User: The target is a Halobacterial output domain-containing protein from Natrialbaceae, possibly just one domain of it, and the binder is an 88-residue minibinder.

Target sequence: MNTLINADDSSTAVTSAITADWDADTENTPVYAIVFAVAEAEGVDPVDLPPLYETIDPEALNDLLSSRDDSTVATVEFEYAGYAVTVSGEGTVTVRSDSP

Starting binder: SRYARQLKRFYEIYKKAREKYPDEKELERRMKPLLKALMAEGGFYKKLKEAYKGKKNEEVKEVLEELKKEMPEKDFKEFKSLLKKILQ

Structure prediction before any mutation:
Amino acid sequence: MNTLINADDSSTAVTSAITADWDADTENTPVYAIVFAVAEAEGVDPVDLPPLYETIDPEALNDLLSSRDDSTVATVEFEYAGYAVTVSGEGTVTVRSDSP
Amino acid sequence: SRYARQLKRFYEIYKKAREKYPDEKELERRMKPLLKALMAEGGFYKKLKEAYKGKKNEEVKEVLEELKKEMPEKDFKEFKSLLKKILQ
């Protein structure tokens, strides 16, 4: 009997990454998506995360992404709660726990 | 409205958090930055804060009335008490 196949480990060196979408026209704003994606990566509730404002101003982040949405590729990268967070102006949040 | 949906999600987080953090000061310390982050869009956190300092705001009033319909009156009263504590 076949029990399990490790396809992902054999092809890619990425150890963990969570991807979420954001959409400024809904309740799922960039900040909203960041908080829930990082909580998922850490396996905790949002209330257990450190305050986001110690890392980046939530209003400024939302404003930055909104101010360049017409024709500009905007990507913001920062570290939050020990995770590498990448937010694209195209509607994606990626959370990685890379180790150098 | 999206603000009402965001506040409803914040309320759900609060409900779970109060079981984990029964100490009122610790709960408030954790909930305030979360409210600021989740309600930052469109300047709504600022409007909410000013409303709790006595400035009339019809948008805030309408959002809270919409939220009131989404939960038992006892829970809404407790949630408003929380908002007052963290926004003052």

What is the site like?

Model: The target offers a hydrophobic patch, including Y32, F36, P46 and V47, with acidic residues around it: D25, E27, D45, D48 and E59. The binder's first two helices lie across this surface, and the second also reaches target P51, Y53 and P58. All structures and binding changes here are computed, not measured.

User: With the starting binder as the baseline, classify the effect of R5K plus R30H on binding as increased, decreased or unchanged.

Model: Predicted to be about unchanged, so the baseline stays. In helix 1, K5 still rests against target E27 but lacks arginine's salt bridge. In helix 2, H30 still touches target V47 but gives up the hydrogen bond to its backbone. Binder A37 also leaves target P58. The contacts don't explain why these losses cost so little.

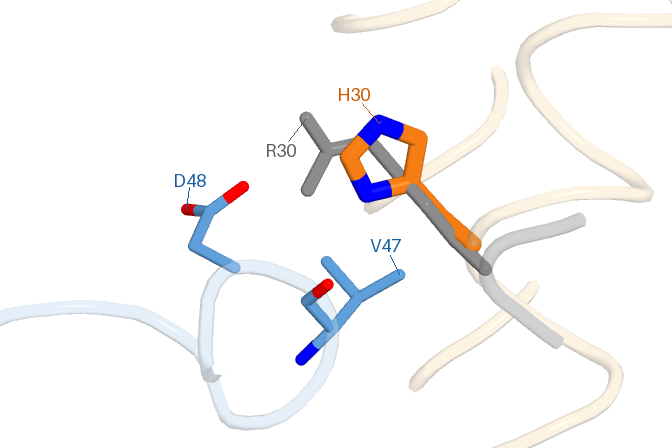
R30H near target V47 and D48, with the old side chain gray, the new one orange and target residues blue. Only one of the repeated predictions is pictured each time, with dashes for its possible hydrogen bonds; only those that persist from model to model count as bonds in the text.

User: Tighter or looser binding after I13V and R30M?

Model: Much looser, in the prediction, and the binder sits differently. Position 13 in helix 1 moves from target F36 and P46 to A60, D63 and L64, while position 30 trades target V47 for D57. A smaller hydrophobic side chain and a lost hydrogen bond donor may together undermine the original placement, but neither mutation can be blamed alone.

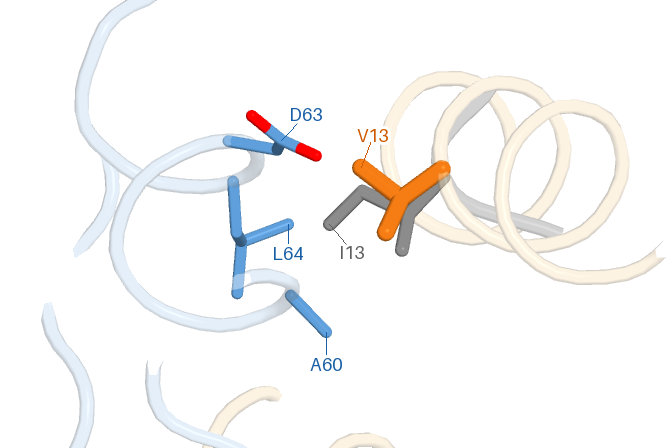
I13V with target A60, D63 and L64, the old binder laid onto the new pose.

User: Is K20R with L38Y an upgrade?

Model: No, a predicted downgrade. In helix 1, R20 adds a salt bridge with target D45 to lysine's with D48. In helix 2, Y38 keeps leucine's contact with target Y32 and adds V35. Target V47 gains binder L34 but loses binder Y21. The added contacts don't explain the decline, though the larger side chains may fit less comfortably.

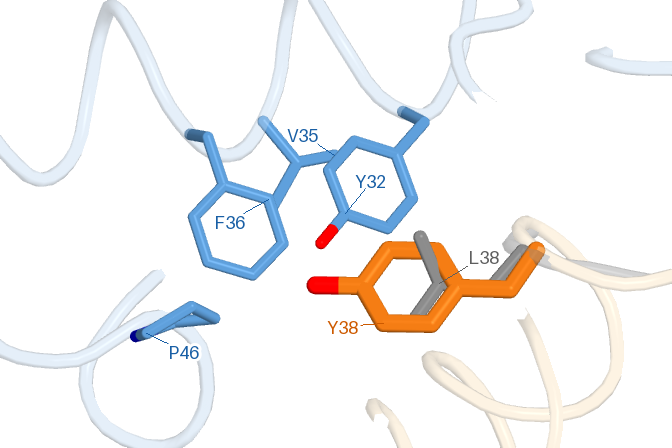
L38Y beside target Y32, V35, F36 and P46.

User: Should the Y52F variant be considered a downgrade from the baseline?

Model: No, it is modelled as essentially a lateral move and isn't kept. Binder position 52 lies in helix 3, and neither ring makes lasting contact with the target, which probably explains why the hydroxyl is dispensable.

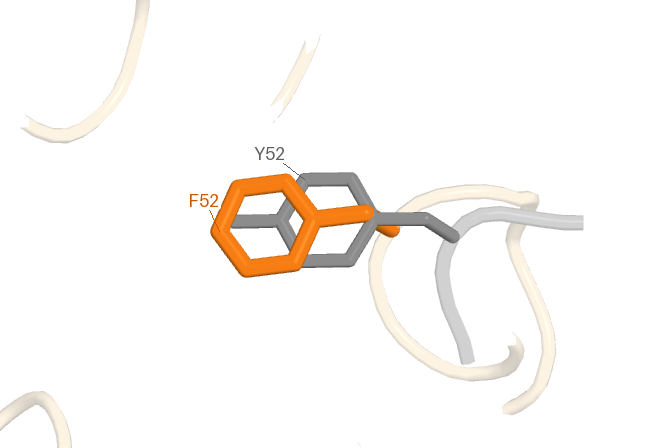
Y52F, with no target residue near enough to draw.

User: Determine whether binding rises after I13L.

Model: No, predicted binding stays about flat, so I13 remains. Leucine covers target F36 and P46 as isoleucine does, although binder A37 slips off target P58. This spot seems to accept either shape of an equally large hydrophobic side chain.

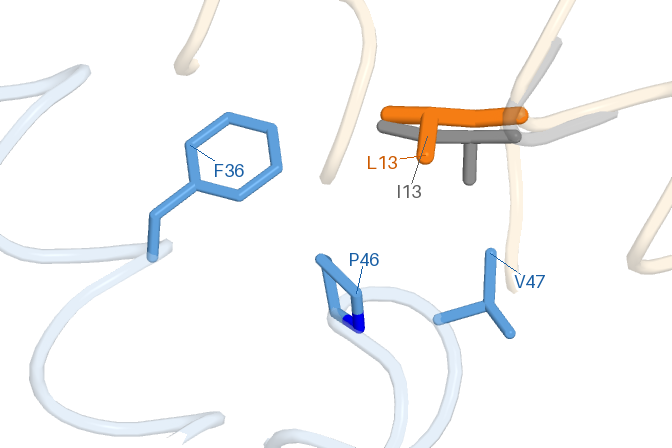
I13L beside target F36, P46 and V47.

User: Does the L34V variant weaken or strengthen the association?

Model: It is predicted to weaken it greatly. In helix 2, V34 keeps leucine's contact with target P46 and adds V47, but binder I13 loses target P46 and binder A37 loses target P58. Valine is shorter, branches near the backbone and suits helices less well, so it may disturb how both helices sit.

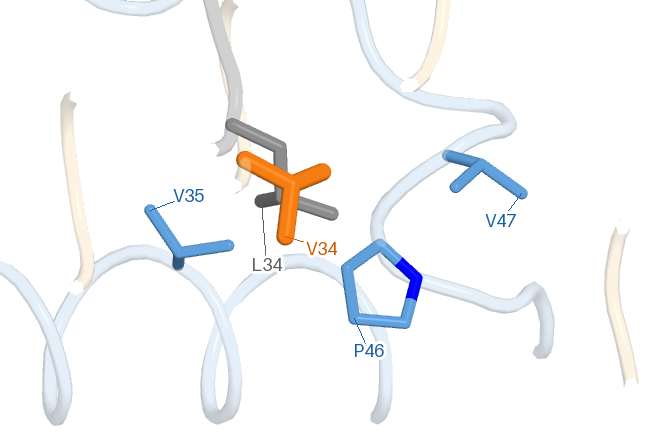
L34V beside target V35, P46 and V47.

User: Is binding increased, decreased or unchanged by R2Y?

Model: Decreased, as computed. At the start of helix 1, R2 hydrogen-bonds to the backbone of target A24 and lies against D25 and T26, whereas tyrosine only meets target E27. Binder R9 and L34 gain contacts with target E27 and V47 respectively, and binder I13 loses target P46. A flexible, positive side chain probably suits this acidic loop better.

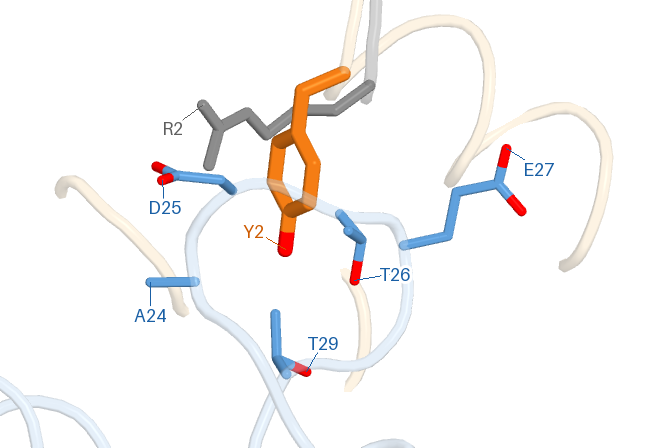
R2Y near target A24, D25, T26 and E27.

User: Tighter or looser when R2Y comes with A40M?

Model: Far looser, by prediction. The baseline has R2 on the target's A24 to T26 stretch and A40, in helix 2, against target P58 and E59. The variant cannot be placed reliably, so its contacts are unknown. Since R2Y alone does less harm, methionine may be too bulky here, at least in this combination.

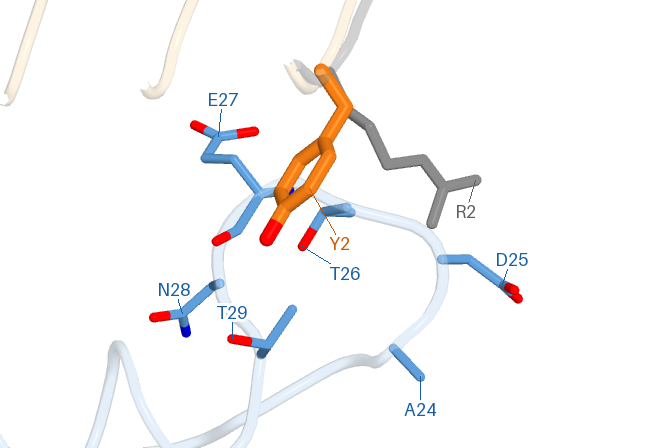
R2Y near target A24 through T29, the variant laid onto the earlier design's pose.

User: Is Q6R with P33R an upgrade?

Model: Yes, a predicted upgrade, and the pair enters the baseline. In helix 1, R6 keeps glutamine's contacts with target E27, adds a hydrogen bond to the T26 backbone and reaches Y32. In helix 2, R33 keeps proline's contact with target P51, leaves Y53 and bonds to the L49 backbone. The backbones of binder A40 and E41 gain bonds to target N62 and E59 respectively, while binder R2, R9 and A37 each lose a contact. Arginine's reach toward backbone oxygens may help, but the credit can't be divided.

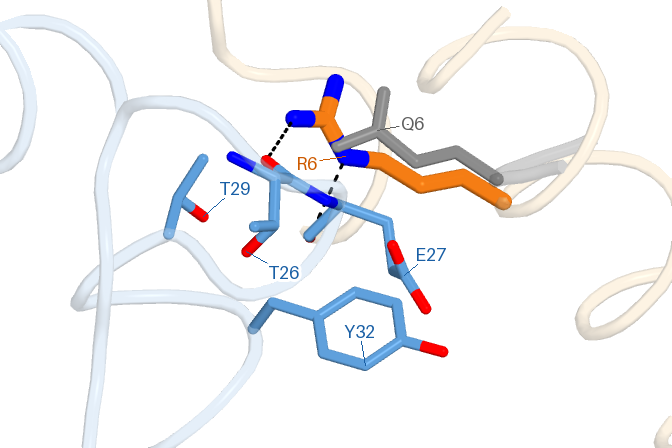
Q6R beside target T26, E27, T29 and Y32.

User: Should A40E plus G43R count as a downgrade from this baseline?

Model: Yes, a large predicted downgrade. A40 fits against target P58 and E59 and bonds to N62, whereas E40 puts a negative charge beside E59. In the following loop, R43 leans on target E59 without glycine's backbone hydrogen bond. Binder R33 and E41 also lose their bonds to target L49 and E59, despite new packing by binder R9 and K36. Charge repulsion and the loss of glycine's flexibility are both plausible causes.

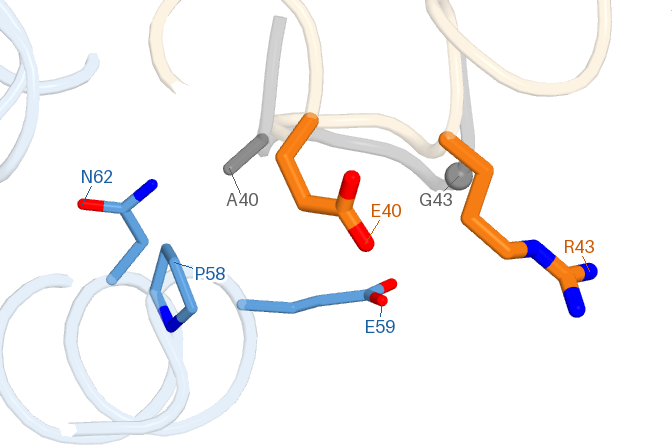
A40E and G43R near target P58, E59 and N62.

User: Does binding rise after K20D?

Model: No, it is expected to fall. In this baseline, K20 forms salt bridges with target D45 and D48. Aspartate holds no stable contact, and binder E41 loses its bond to target E59. A short, negative side chain is presumably a poor partner for that acidic pair.

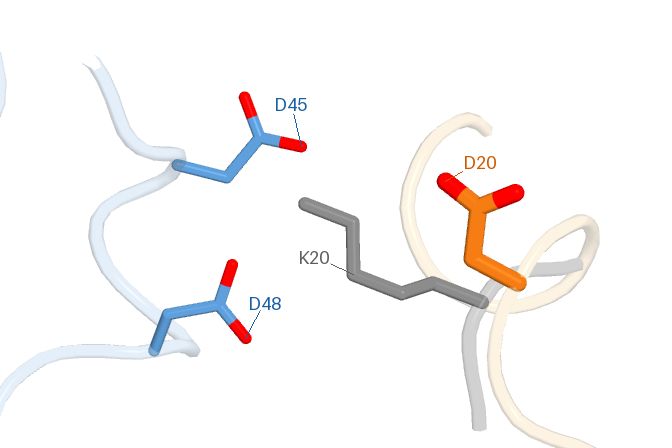
K20D near target D45 and D48.

User: Do K36R and E41P together weaken or strengthen the association?

Model: They strengthen it in the prediction, and both are carried forward. In helix 2, K36 only grazes target Y53, while R36 settles against it. In the loop, P41 keeps glutamate's contact with target T29 and adds V31 and N62, giving up the backbone bond to E59. Binder R2 gains a salt bridge with target D25, binder R6 shifts a hydrogen bond from target E27 to Y32, and binder A40 loses its bond to target N62. Better packing, a stiffer loop and less negative charge could all contribute.

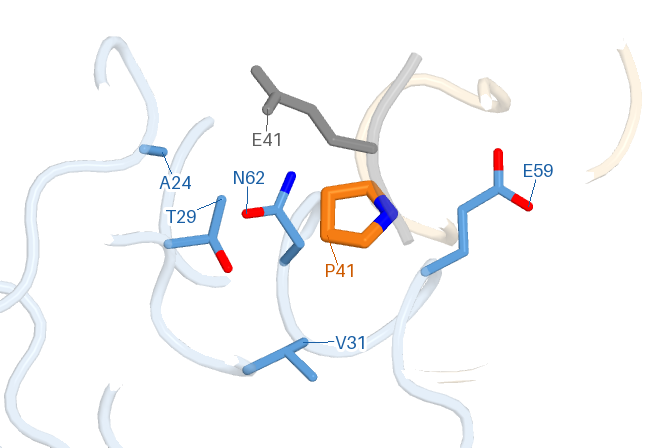
E41P near target T29, V31, E59 and N62.

User: Classify the effect of R5I on binding.

Model: Sharply decreased, as modelled. Isoleucine still touches target E27 but cannot form arginine's salt bridge. Binder R9 also loses a hydrogen bond to target N28, and binder M39 leaves target Y32. The earlier variant containing R5K loses that bridge at little cost, so a positive or polar side chain may matter more than the bridge itself, though the backgrounds differ.

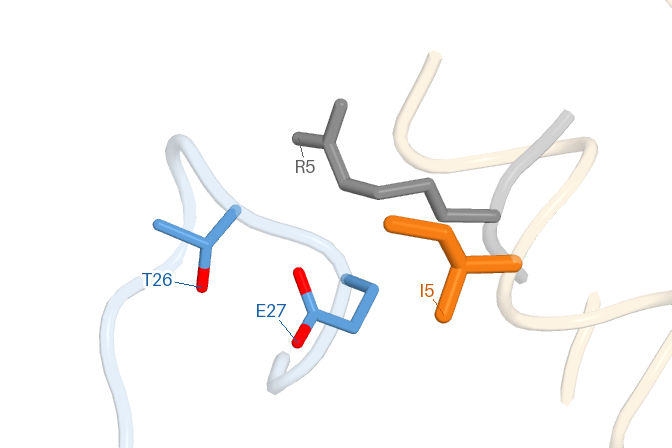
R5I beside target T26 and E27.

User: Tighter or looser after I13L with R33P?

Model: Predicted to be looser. L13 again keeps target F36 and P46. In this baseline, R33 lies against target P51 and Y53, and proline does too, but it cannot bond to the L49 backbone. Binder R2 loses target T26 and binder R6 loses target Y32, while binder R9 gains target E27 and a bond to Y32. I13L alone is neutral on the starting binder, so R33P is the likelier cause, though it isn't isolated.

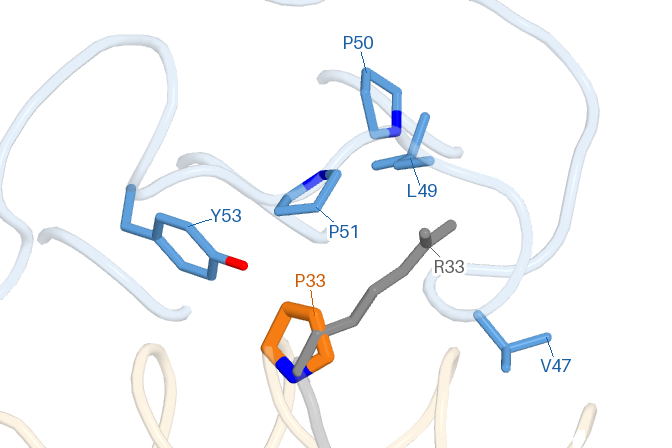
R33P near target L49, P50, P51 and Y53.

User: Is A37D an upgrade?

Model: Yes, a computed upgrade, and it joins the baseline. In helix 2, alanine only brushes target V31, L52, Y53 and P58. Aspartate nestles against target P51 and L52 and hydrogen-bonds to the backbone of L52 and Y53. Its carboxylate probably accepts bonds from exposed backbone NH groups, which would explain how a negative residue helps on an acidic target.

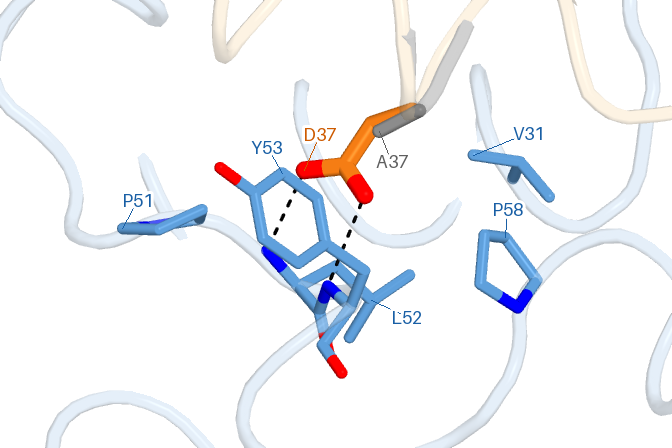
A37D near target V31, P51, L52, Y53 and P58.

User: Should R33M with D37M be considered a downgrade?

Model: Yes, a severe one in the prediction. M33 keeps target P51 but loses arginine's contact with Y53. M37 touches target V35, P51, L52 and Y53, yet makes none of aspartate's hydrogen bonds. Binder R6 also loses its bonds to target A24 and T26, and binder L38 leaves target V31. Hydrophobic contact apparently fails to replace the polar interactions, although the two mutations aren't separated.

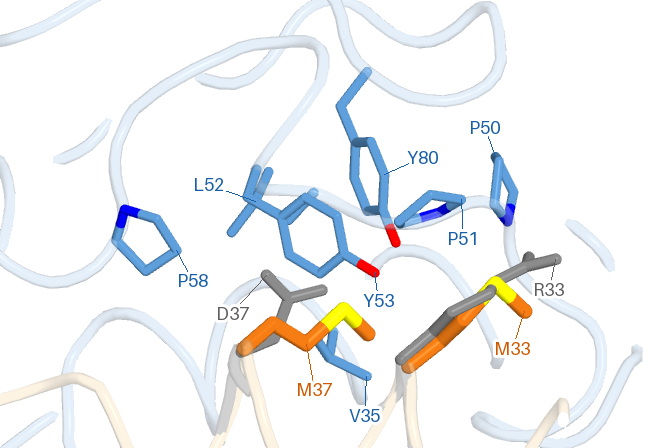
D37M and R33M near target V35, P51, L52 and Y53.

User: Which design is best overall?

Model: The one carrying Q6R, P33R, K36R, A37D and E41P. It is predicted to bind far better than the start, and its interface is modelled with confidence.

Its sequence: SRYARRLKRFYEIYKKAREKYPDEKELERRMKRLLRDLMAPGGFYKKLKEAYKGKKNEEVKEVLEELKKEMPEKDFKEFKSLLKKILQ

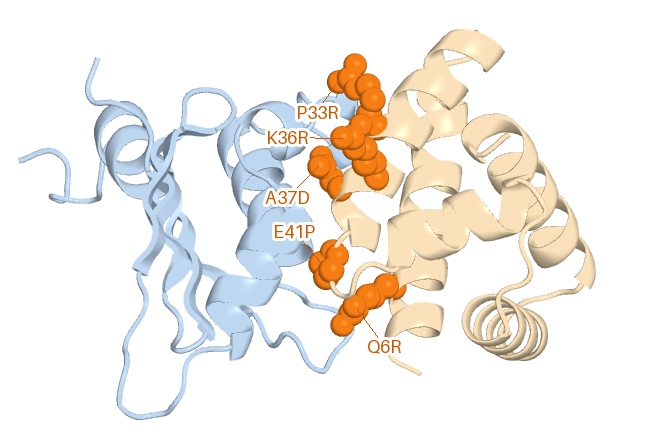
The final complex, with the target pale blue, the binder pale orange and side chains that differ from the start as orange spheres.

User: What does this target want from a binder?

Model: The predictions favor positive side chains facing the acidic edges: binder R2, R5 and R6 at the target's A24 to E27 loop, and binder K16 and K20 at target D45 and D48. In the middle they favor medium-sized hydrophobic residues, with isoleucine or leucine at binder position 13 and leucine at 34 and 38, covering target Y32, F36 and P46.

Along helix 2, the best design has arginines at 33 and 36 against target Y53, aspartate at 37 bonding to the backbone of target L52 and Y53, and a small alanine at 40, followed by proline at 41 and glycine at 43 in the loop. Among the gains, only that from D37 is isolated.

The predictions disfavor tyrosine at binder position 2, isoleucine at 5, aspartate at 20 and valine at 34. Less certainly, because the evidence comes from paired mutations, they also argue against bulk or negative charge at 40 and against trading the polar residues at 33 and 37 for methionine.